Student: The target is phosphoglycolate phosphatase from unclassified Acidobacteriota.

Target sequence: MSDSLRVRAVIFDVDGTLVDSLAAYRVVAERAAAPYGLTISDAVVRDALNTTRPFWDLALPPDFADRAETMEKLRREAARLWPEVLRDHGRLCPDAERVLTGLRDRGAKLGIATASRRGSLEALQRVGLIDLFDAVVTREDVTRRKPDPEGLLTCASRLGIAPRDTAYVGDSPLDMEAAHAAGMAAIGLLGGAGDATVLSAAGADRLVESLAMLADVLTVLSTTVLR

Starting nanobody, numbered sequentially along the chain: QVQLQESGGGLVQAGSSLRLACAATGSTFSIDSMGWYRQAPGKQRGMVAIINRRGNTYYADSVKGRFTISRDNAKNTVYLQMNSLKPEDTATYYCHAVTLERRGGIIRVYYYWGQGTQVTVSS

Structure prediction before any mutation:
């Protein structure tokens, strides 16, 4: 008996989904915070990735001196460090190429909708995986961030596929919320920012332990007959 | 199959405390998490607090520090202790449960809702 979600398109988040960037987030935060004597825990990094709260609002003690000014300095320094840190510490998630190629061979349209800037796609661009995607929407392409569905809807529009025929794959509760707001199926990837509890609470339709499981979760509907 | 029954709502003055309870019956061994959502008139239903099987808790920013979720495993009941209540907390509060069905590396998610209990906070 098939438990699969029937789709014509699959749209992916990047960080924590196609690119394992959790270590890069911790490294960039630690380097930016080092002059201030702050230690950045994995828990704080995960909290920031799972909420709309600014990272440094979570990381700085409430009574930290010159808090607002320090937050802005930390934000700018982290942004400055990010390209190098992502290059050194960002890795493709396992099976990414094989899964994407397999979905495309089955006739799926593929998209990216990420809250990250276009530079965060470097790992995909370096190995040519970006060419497998029929549409790419980044932070520069939208005015509203997740959980607002703008990026997902923009991506689906560029793909020419209705949201109800689209699945969104991400690793945070913000991804699940955005997918539902867009009228898309929500697939949560475990092992990234969100655990099963927060992803299910945010409305995941399916959870998968690896990208490899997408082949079993999704049934790609042929578009050749429907034109 | 899970059934949820809320209790403990009511009308209170701002600054007061209130405790909600939600008792679960049925296939409760499959419950992975329980919690509370709320919906004020004209607003979307939103998460308030969740507690999972391992005891981890998650809160909406608007209630953090004022509300505490807890569970009594012997009674299959979760509680929401609501302190320092504000008029903005006025809403229908819904108990929520999630069950997970695991088949290899694929997990299906099932959602259960209570009928809701009214909390009204007057100024």
């Amino acid at each position: 008996m098939s438990d699969s979600l029937r789709v014509r398109a699959v749209i992916f988040d990047v960080d924590g989904t196609l690119v394992d960037s959790l270590a890069a987030y911790r490294v960039v935060a630690e380097r930016a915070a080092a002059p201030y004597g702050l230690t950045i825990s994995d828990a704080v990094v995960r909290d920031a990735l799972n909420t709309t709260r600014p990272f440094w609002d979570l990381a700085l003690p409430p009574d930290f001196a010159d808090r607002a000014e320090t937050m802005e300095k930390l934000r700018r320094e982290a942004a400055r460090l990010w390209p190098e840190v992502l290059r050194d510490h960002g890795r493709l998630c396992p099976d990414a190429e094989r899964v994407l190629t397999g979905l495309r061979d089955r006739g799926a349209k593929l998209g990216i909708a990420t809250a990250s800037r276009r530079g965060s796609l470097e790992a995909l661009q370096r190995v040519g995986l970006i060419d497998l995607f029929d549409a790419v929407v980044t932070r520069e392409d939208v005015t509203r961030r997740k959980p607002d569905p703008e990026g997902l809807l923009t991506c689906a529009s560029r793909l020419g596929i209705a949201p109800r025929d689209t699945a969104y794959v991400g690793d945070s509760p913000l991804d699940m919320e955005a997918a539902h707001a867009a009228g898309m199926a929500a697939i949560g990837l475990l092992g990234g920012a969100g655990d099963a509890t927060v992803l299910s609470a945010a409305g995941a339709d399916r959870l998968v332990e690896s990208l490899a499981m997408l082949a079993d979760v999704l049934t790609v509907l042929s578009t050749t007959v429907l034109r | 199959q899970v059934q949820l029954q809320e209790s403990g709502g009511g009308l209170v003055q701002a600054g007061s405390s209130l405790r909600l309870a939600c008792a679960a019956t049925g296939s409760t061994f499959s419950i992975d998490s329980m919690g509370w959502y709320r919906q004020a008139p004209g607003k979307q239903r939103g998460m308030v607090a969740i507690i999972n099987r391992r005891g981890n808790t998650y809160y909406a920013d608007s209630v953090k520090g004022r509300f505490t979720i807890s569970r009594d495993n012997a009674k299959n009941t979760v509680y929401l202790q609501m302190n320092s209540l504000k008029p903005e907390d006025t809403a229908t509060y819904y108990c929520h449960a999630v069950t997970l069905e695991r088949r290899g590396g694929i997990i299906r998610v099932y959602y259960y809702w209570g009928q809701g209990t009214q909390v009204t906070v007057s100024s």

Tutor: All the structures and binding effects here are computed predictions, and none is measured.

Student: What happens with Leu100→Ala and Gly105→Arg, both in the binder's CDR3 loop?

Tutor: The pair is predicted to be very harmful, so the starting design remains our reference, the best so far. There, Leu100 grazes the target's Ala196 and Leu207, and Gly105 makes a backbone-to-backbone hydrogen bond with its Glu209. The mutant cannot be placed reliably on the target. Glycine may allow a loop shape that arginine disfavors, but either edit could be responsible.

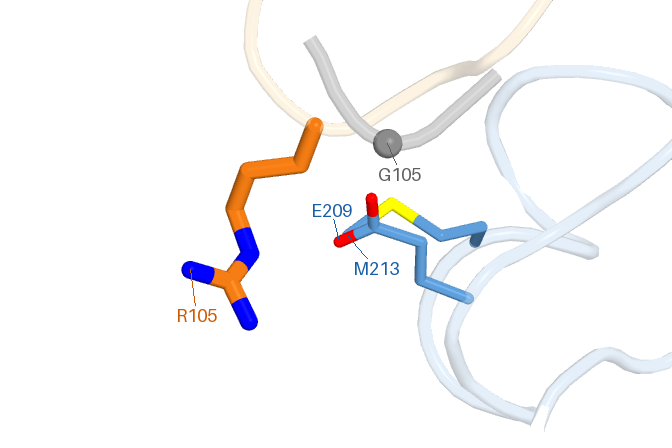
Gly105→Arg near target Glu209 and Met213, with the old residue gray, the new side chain orange and target residues blue. In every panel, a dashed line is a polar contact in that particular model; the description keeps to bonds found in a majority of the models.

Student: How about Gly104→Arg with Tyr111→Trp, also in CDR3?

Tutor: These are predicted to be harmless, leaving things about level, and the reference stands. Position 104 trades a faint touch on target Glu209 for one on Met213. Tyr111 hydrogen-bonds to the target backbone at Ser200 and Ala204, while tryptophan keeps the Ser200 bond and lies against Ala201, Ala202 and Gly203. Its broader ring may make up for the lost bond.

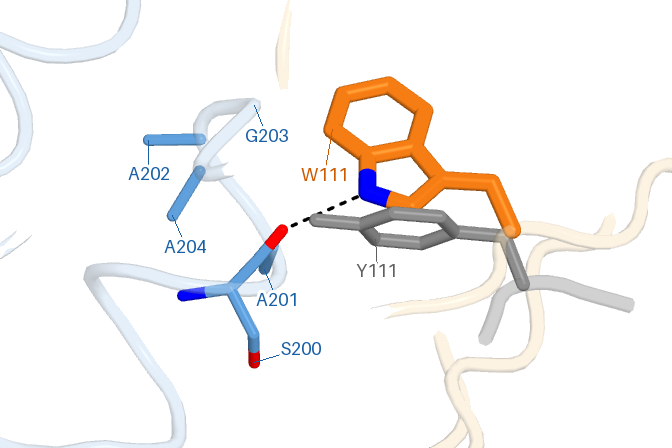
Tyr111→Trp beside the target stretch from Ser200 to Ala204.

Student: And Ile50→Leu, in CDR2?

Tutor: It is predicted to be harmless but no real gain, so it is not kept. Ile50 rests against target Ala201, whereas leucine only brushes Ala201 and Thr197. This spot seems to tolerate a reshaped hydrophobic side chain of equal size.

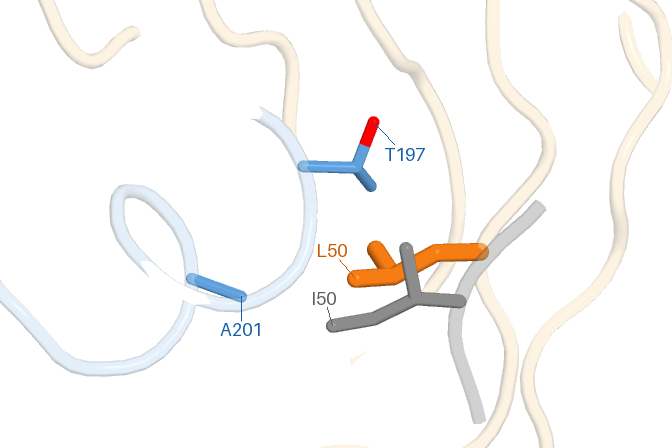
Ile50→Leu with target Thr197 and Ala201.

Student: What do Arg103→Tyr and Gly105→Lys do in CDR3?

Tutor: Together they are predicted to be harmful. Neither residue at 103 holds a lasting contact with the target. Lys105 keeps the backbone bond to target Glu209 and adds packing against Glu209 and Met213, so the contacts do not explain the decline.

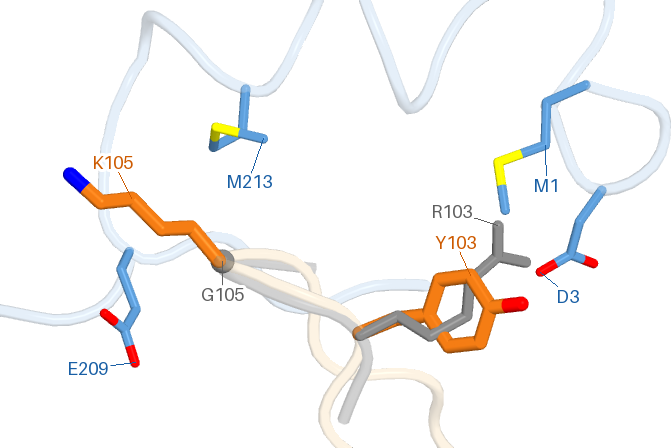
Gly105→Lys and Arg103→Tyr with target Met1, Asp3, Glu209 and Met213.

Student: What about Gly105→Ser with Arg108→Glu, in the same loop?

Tutor: This mutant is predicted to be very harmful. In the reference, Gly105 bonds to the target's Glu209 backbone, and Arg108 lies against its Asp3 and Arg206, forming a salt bridge with Asp3. The mutant has no trustworthy bound structure. Glutamate would plausibly repel Asp3, though the serine may contribute too.

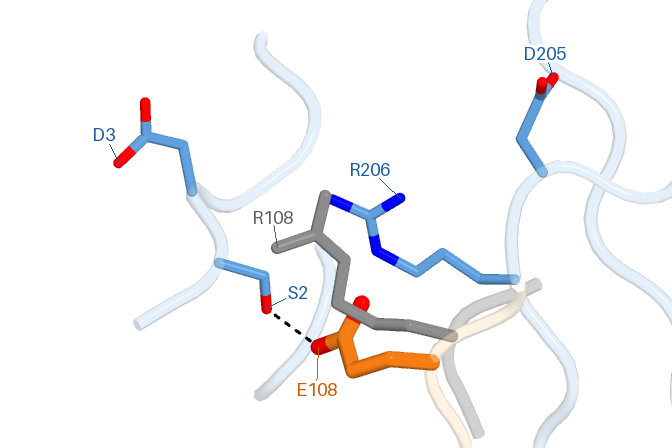
Arg108→Glu among target Ser2, Asp3, Asp205 and Arg206.

Student: And Asp32→Asn in CDR1, with Ile106→Leu in CDR3?

Tutor: They are predicted to be very harmful, conservative as they look. Asp32 only skims target Thr197, while Ile106 nestles against the target's Met213, Asp216 and Val217. That patch may prefer isoleucine's branching, but the mutant's placement is too uncertain to tell, and the edits are not separated.

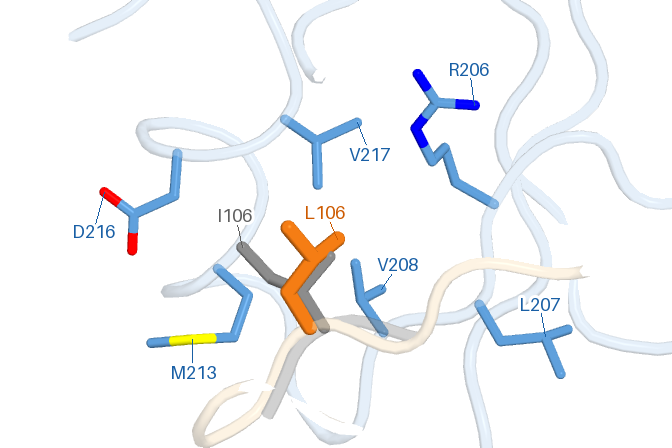
Ile106→Leu with target residues including Met213, Asp216 and Val217.

Student: What does Glu101→Leu do in CDR3?

Tutor: It is predicted to be helpful, and this mutant becomes the reference. Neither side chain makes steady contact with the target, so direct contacts offer no explanation. Removing the charge or altering the loop's preferred shape might help indirectly.

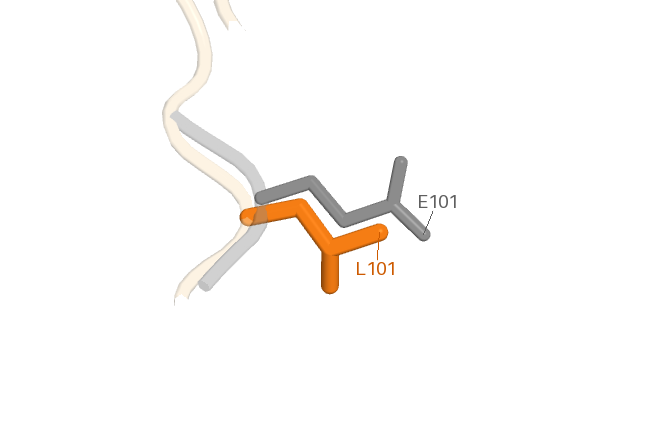
Glu101→Leu, with no target residue close enough to draw.

Student: How does Asp32→Tyr fare in CDR1?

Tutor: That edit is predicted to be very harmful. In the new reference, Asp32 hydrogen-bonds to target Thr197; with tyrosine, no dependable binding arrangement emerges. A bulky ring may fit poorly beside that target helix or disturb the binder's own loops.

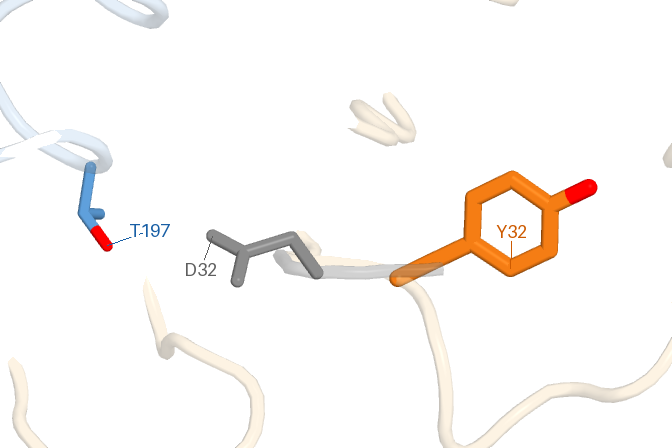
Asp32→Tyr near target Thr197, with the mutant laid onto the reference's pose.

Student: What about Ser33→Ala in CDR1 and Val109→Pro in CDR3?

Tutor: The combination is predicted to be helpful, so both join Leu101 in the reference. Position 33 gives up a light touch on target Thr197. Val109 sits against target Ser200 and Leu207, while proline retains only Ser200. The binder's Asp32 also loses its bond to Thr197, so that bond appears dispensable. These losses do not explain a gain. Proline may stiffen the loop in a suitable shape, but neither edit can be credited alone.

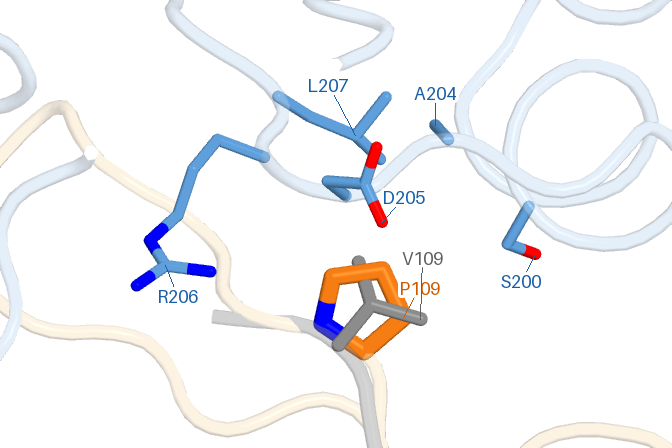
Val109→Pro with target Ser200 and Ala204 through Leu207.

Student: And Asn56→Phe, in CDR2?

Tutor: It is predicted to be harmful. Neither residue engages the target steadily, but contacts change elsewhere. The binder's Tyr58 leaves target Asp195 and Thr197 for target Pro173 and the backbone of target Asn50. The binder's Asp61 swaps packing against target Arg53 for a hydrogen bond to target Thr52. The new arrangement is presumably less favorable.

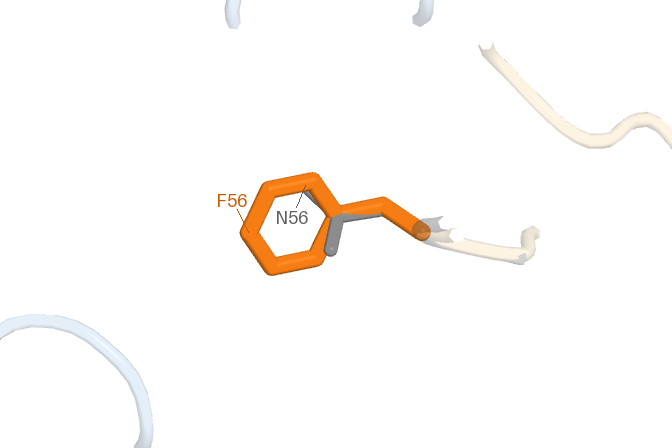
Asn56→Phe, with the old binder laid onto the new pose and no target residue near enough to draw.

Student: What comes of Gly105→Asp with Ile107→Val in CDR3?

Tutor: The effect is predicted to be very harmful. Yet Asp105 keeps the backbone bond to target Glu209 and adds contact with Glu209 and Met213. Val107, like isoleucine, bonds to the backbone of target Leu207 and leans against that residue, and binder Pro109 gains contact with target Asp205. No lost contact accounts for the result, though placing an acid beside Glu209 or losing glycine's flexibility could be costly.

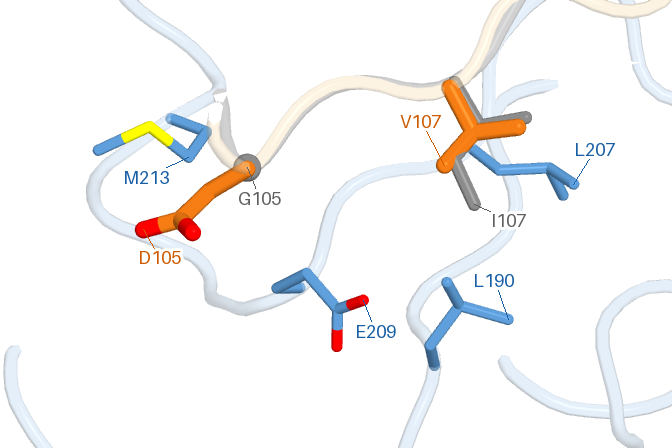
Gly105→Asp and Ile107→Val with target Leu190, Leu207, Glu209 and Met213.

Student: How about Tyr58→Leu in CDR2?

Tutor: Leucine there is predicted to be harmful. Tyrosine hydrogen-bonds to the target's Asp195 and covers its Thr197 and Val198, but leucine reaches only Val198. The binder's Asp61 and Pro109 also lose their packing against target Arg53 and Ser200, respectively. This suggests the site favors a broad ring with a polar tip.

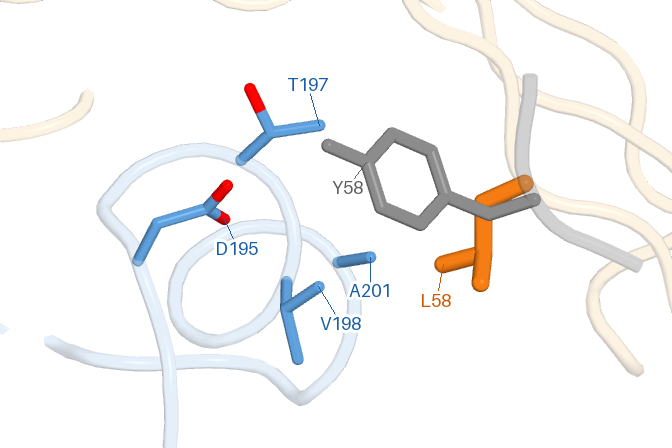
Tyr58→Leu with target Asp195, Thr197, Val198 and Ala201.

Student: What about Ile106→Asn and Arg108→Asp in CDR3?

Tutor: These are predicted to be very harmful, and the mutant finds no convincing position on the target. Asparagine would put a polar group where isoleucine meets target Met213 and Val217, and aspartate would replace the salt bridge to target Asp3 with like charges. Either could matter.

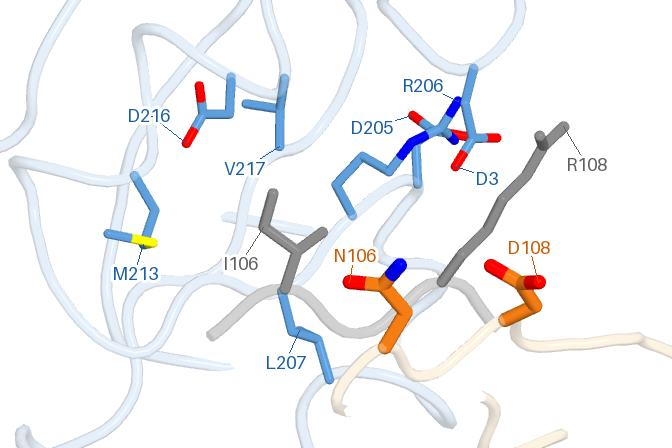
Ile106→Asn and Arg108→Asp laid onto the reference's pose, near target Asp3, Arg206, Met213, Asp216 and Val217.

Student: And Arg108→Tyr with Pro109→Arg, in that loop?

Tutor: This pair is predicted to be harmless, roughly matching the reference, which stays. Tyr108 loses arginine's contacts with target Asp3 and Arg206. Where proline rests on target Ser200, Arg109 hydrogen-bonds to it and to the target backbone at Ala204 and Asp205, and lies against Leu207.

The binder also shifts. Its Tyr37 loses a bond to the backbone of target Ala201, its Ala33 meets target Thr197, and its Tyr58 moves from target Asp195 and Thr197 to Pro173 and Glu177. The new bonds, and relief from the like charges of Arg108 and target Arg206, may offset the missing salt bridge.

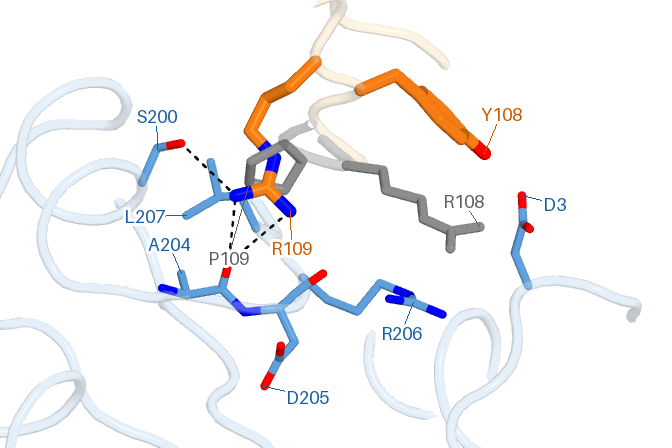
Pro109→Arg and Arg108→Tyr with target Asp3, Ser200 and Ala204 through Leu207.

Student: What about Arg108→Glu with Pro109→Trp?

Tutor: That mutant is predicted to be very harmful. Glu108 loses the contacts with target Asp3 and Arg206 and merely grazes Ser2, while Trp109 spreads over target Ser200 and Ala204 through Leu207. The binder shifts, bringing its Ala33 and Leu100 against target Thr197 and bonding its Asn52 to target Asp195. Its Tyr58, Asp61 and Tyr111 lose packing against target Thr197, Arg53 and Gly203, respectively. An acid near Asp3 is again a plausible cause, though tryptophan's bulk may share the blame.

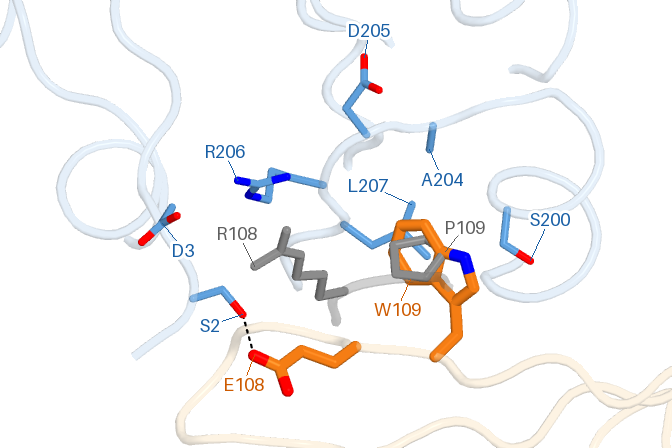
Pro109→Trp and Arg108→Glu with target Ser2, Asp3, Ser200 and Ala204 through Leu207.

Student: Which design comes out best overall?

Tutor: The one carrying Ser33→Ala, Glu101→Leu and Val109→Pro. It is predicted to be far better than the start, with moderate confidence in its modelled interface.

Final sequence: QVQLQESGGGLVQAGSSLRLACAATGSTFSIDAMGWYRQAPGKQRGMVAIINRRGNTYYADSVKGRFTISRDNAKNTVYLQMNSLKPEDTATYYCHAVTLLRRGGIIRPYYYWGQGTQVTVSS

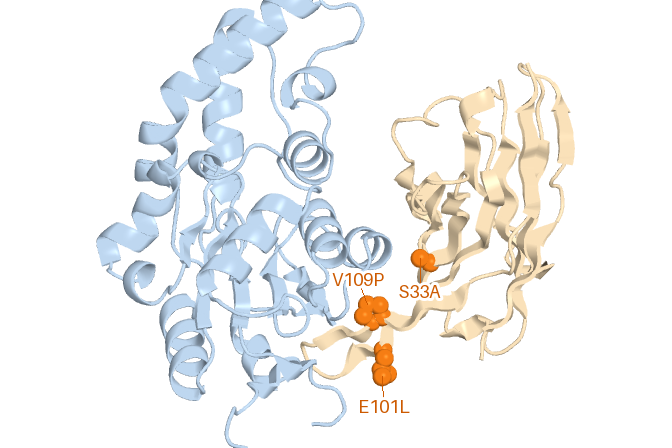
The whole final complex, with the target pale blue, the binder pale orange and side chains that differ from the start as orange spheres.

Student: So what does this target want from a binder?

Tutor: The predictions favor a CDR3 that pairs with the target backbone, through Gly105 to Glu209 and Ile107 to Leu207, with hydrophobic Ile106 against target Met213 and Val217. Arg108 suits target Asp3, although tyrosine is tolerated alongside Arg109. At binder position 111, either tyrosine or tryptophan supplies a ring that can hydrogen-bond to the backbone of target Ser200.

Around the target helix, they favor Tyr58 reaching target Asp195, polar Asn52 bonding to Thr197, and Tyr37 and a medium hydrophobic residue at 50 meeting Ala201. They also favor Leu101 and the Ala33 and Pro109 pair, none of which adds a direct contact.

They disfavor Tyr32, Phe56 and Leu58 in the binder. Every mutant that replaces Gly105 or Ile106, or puts an acid at 108, also fares worse, so those changes look best avoided, though each appears only alongside another edit.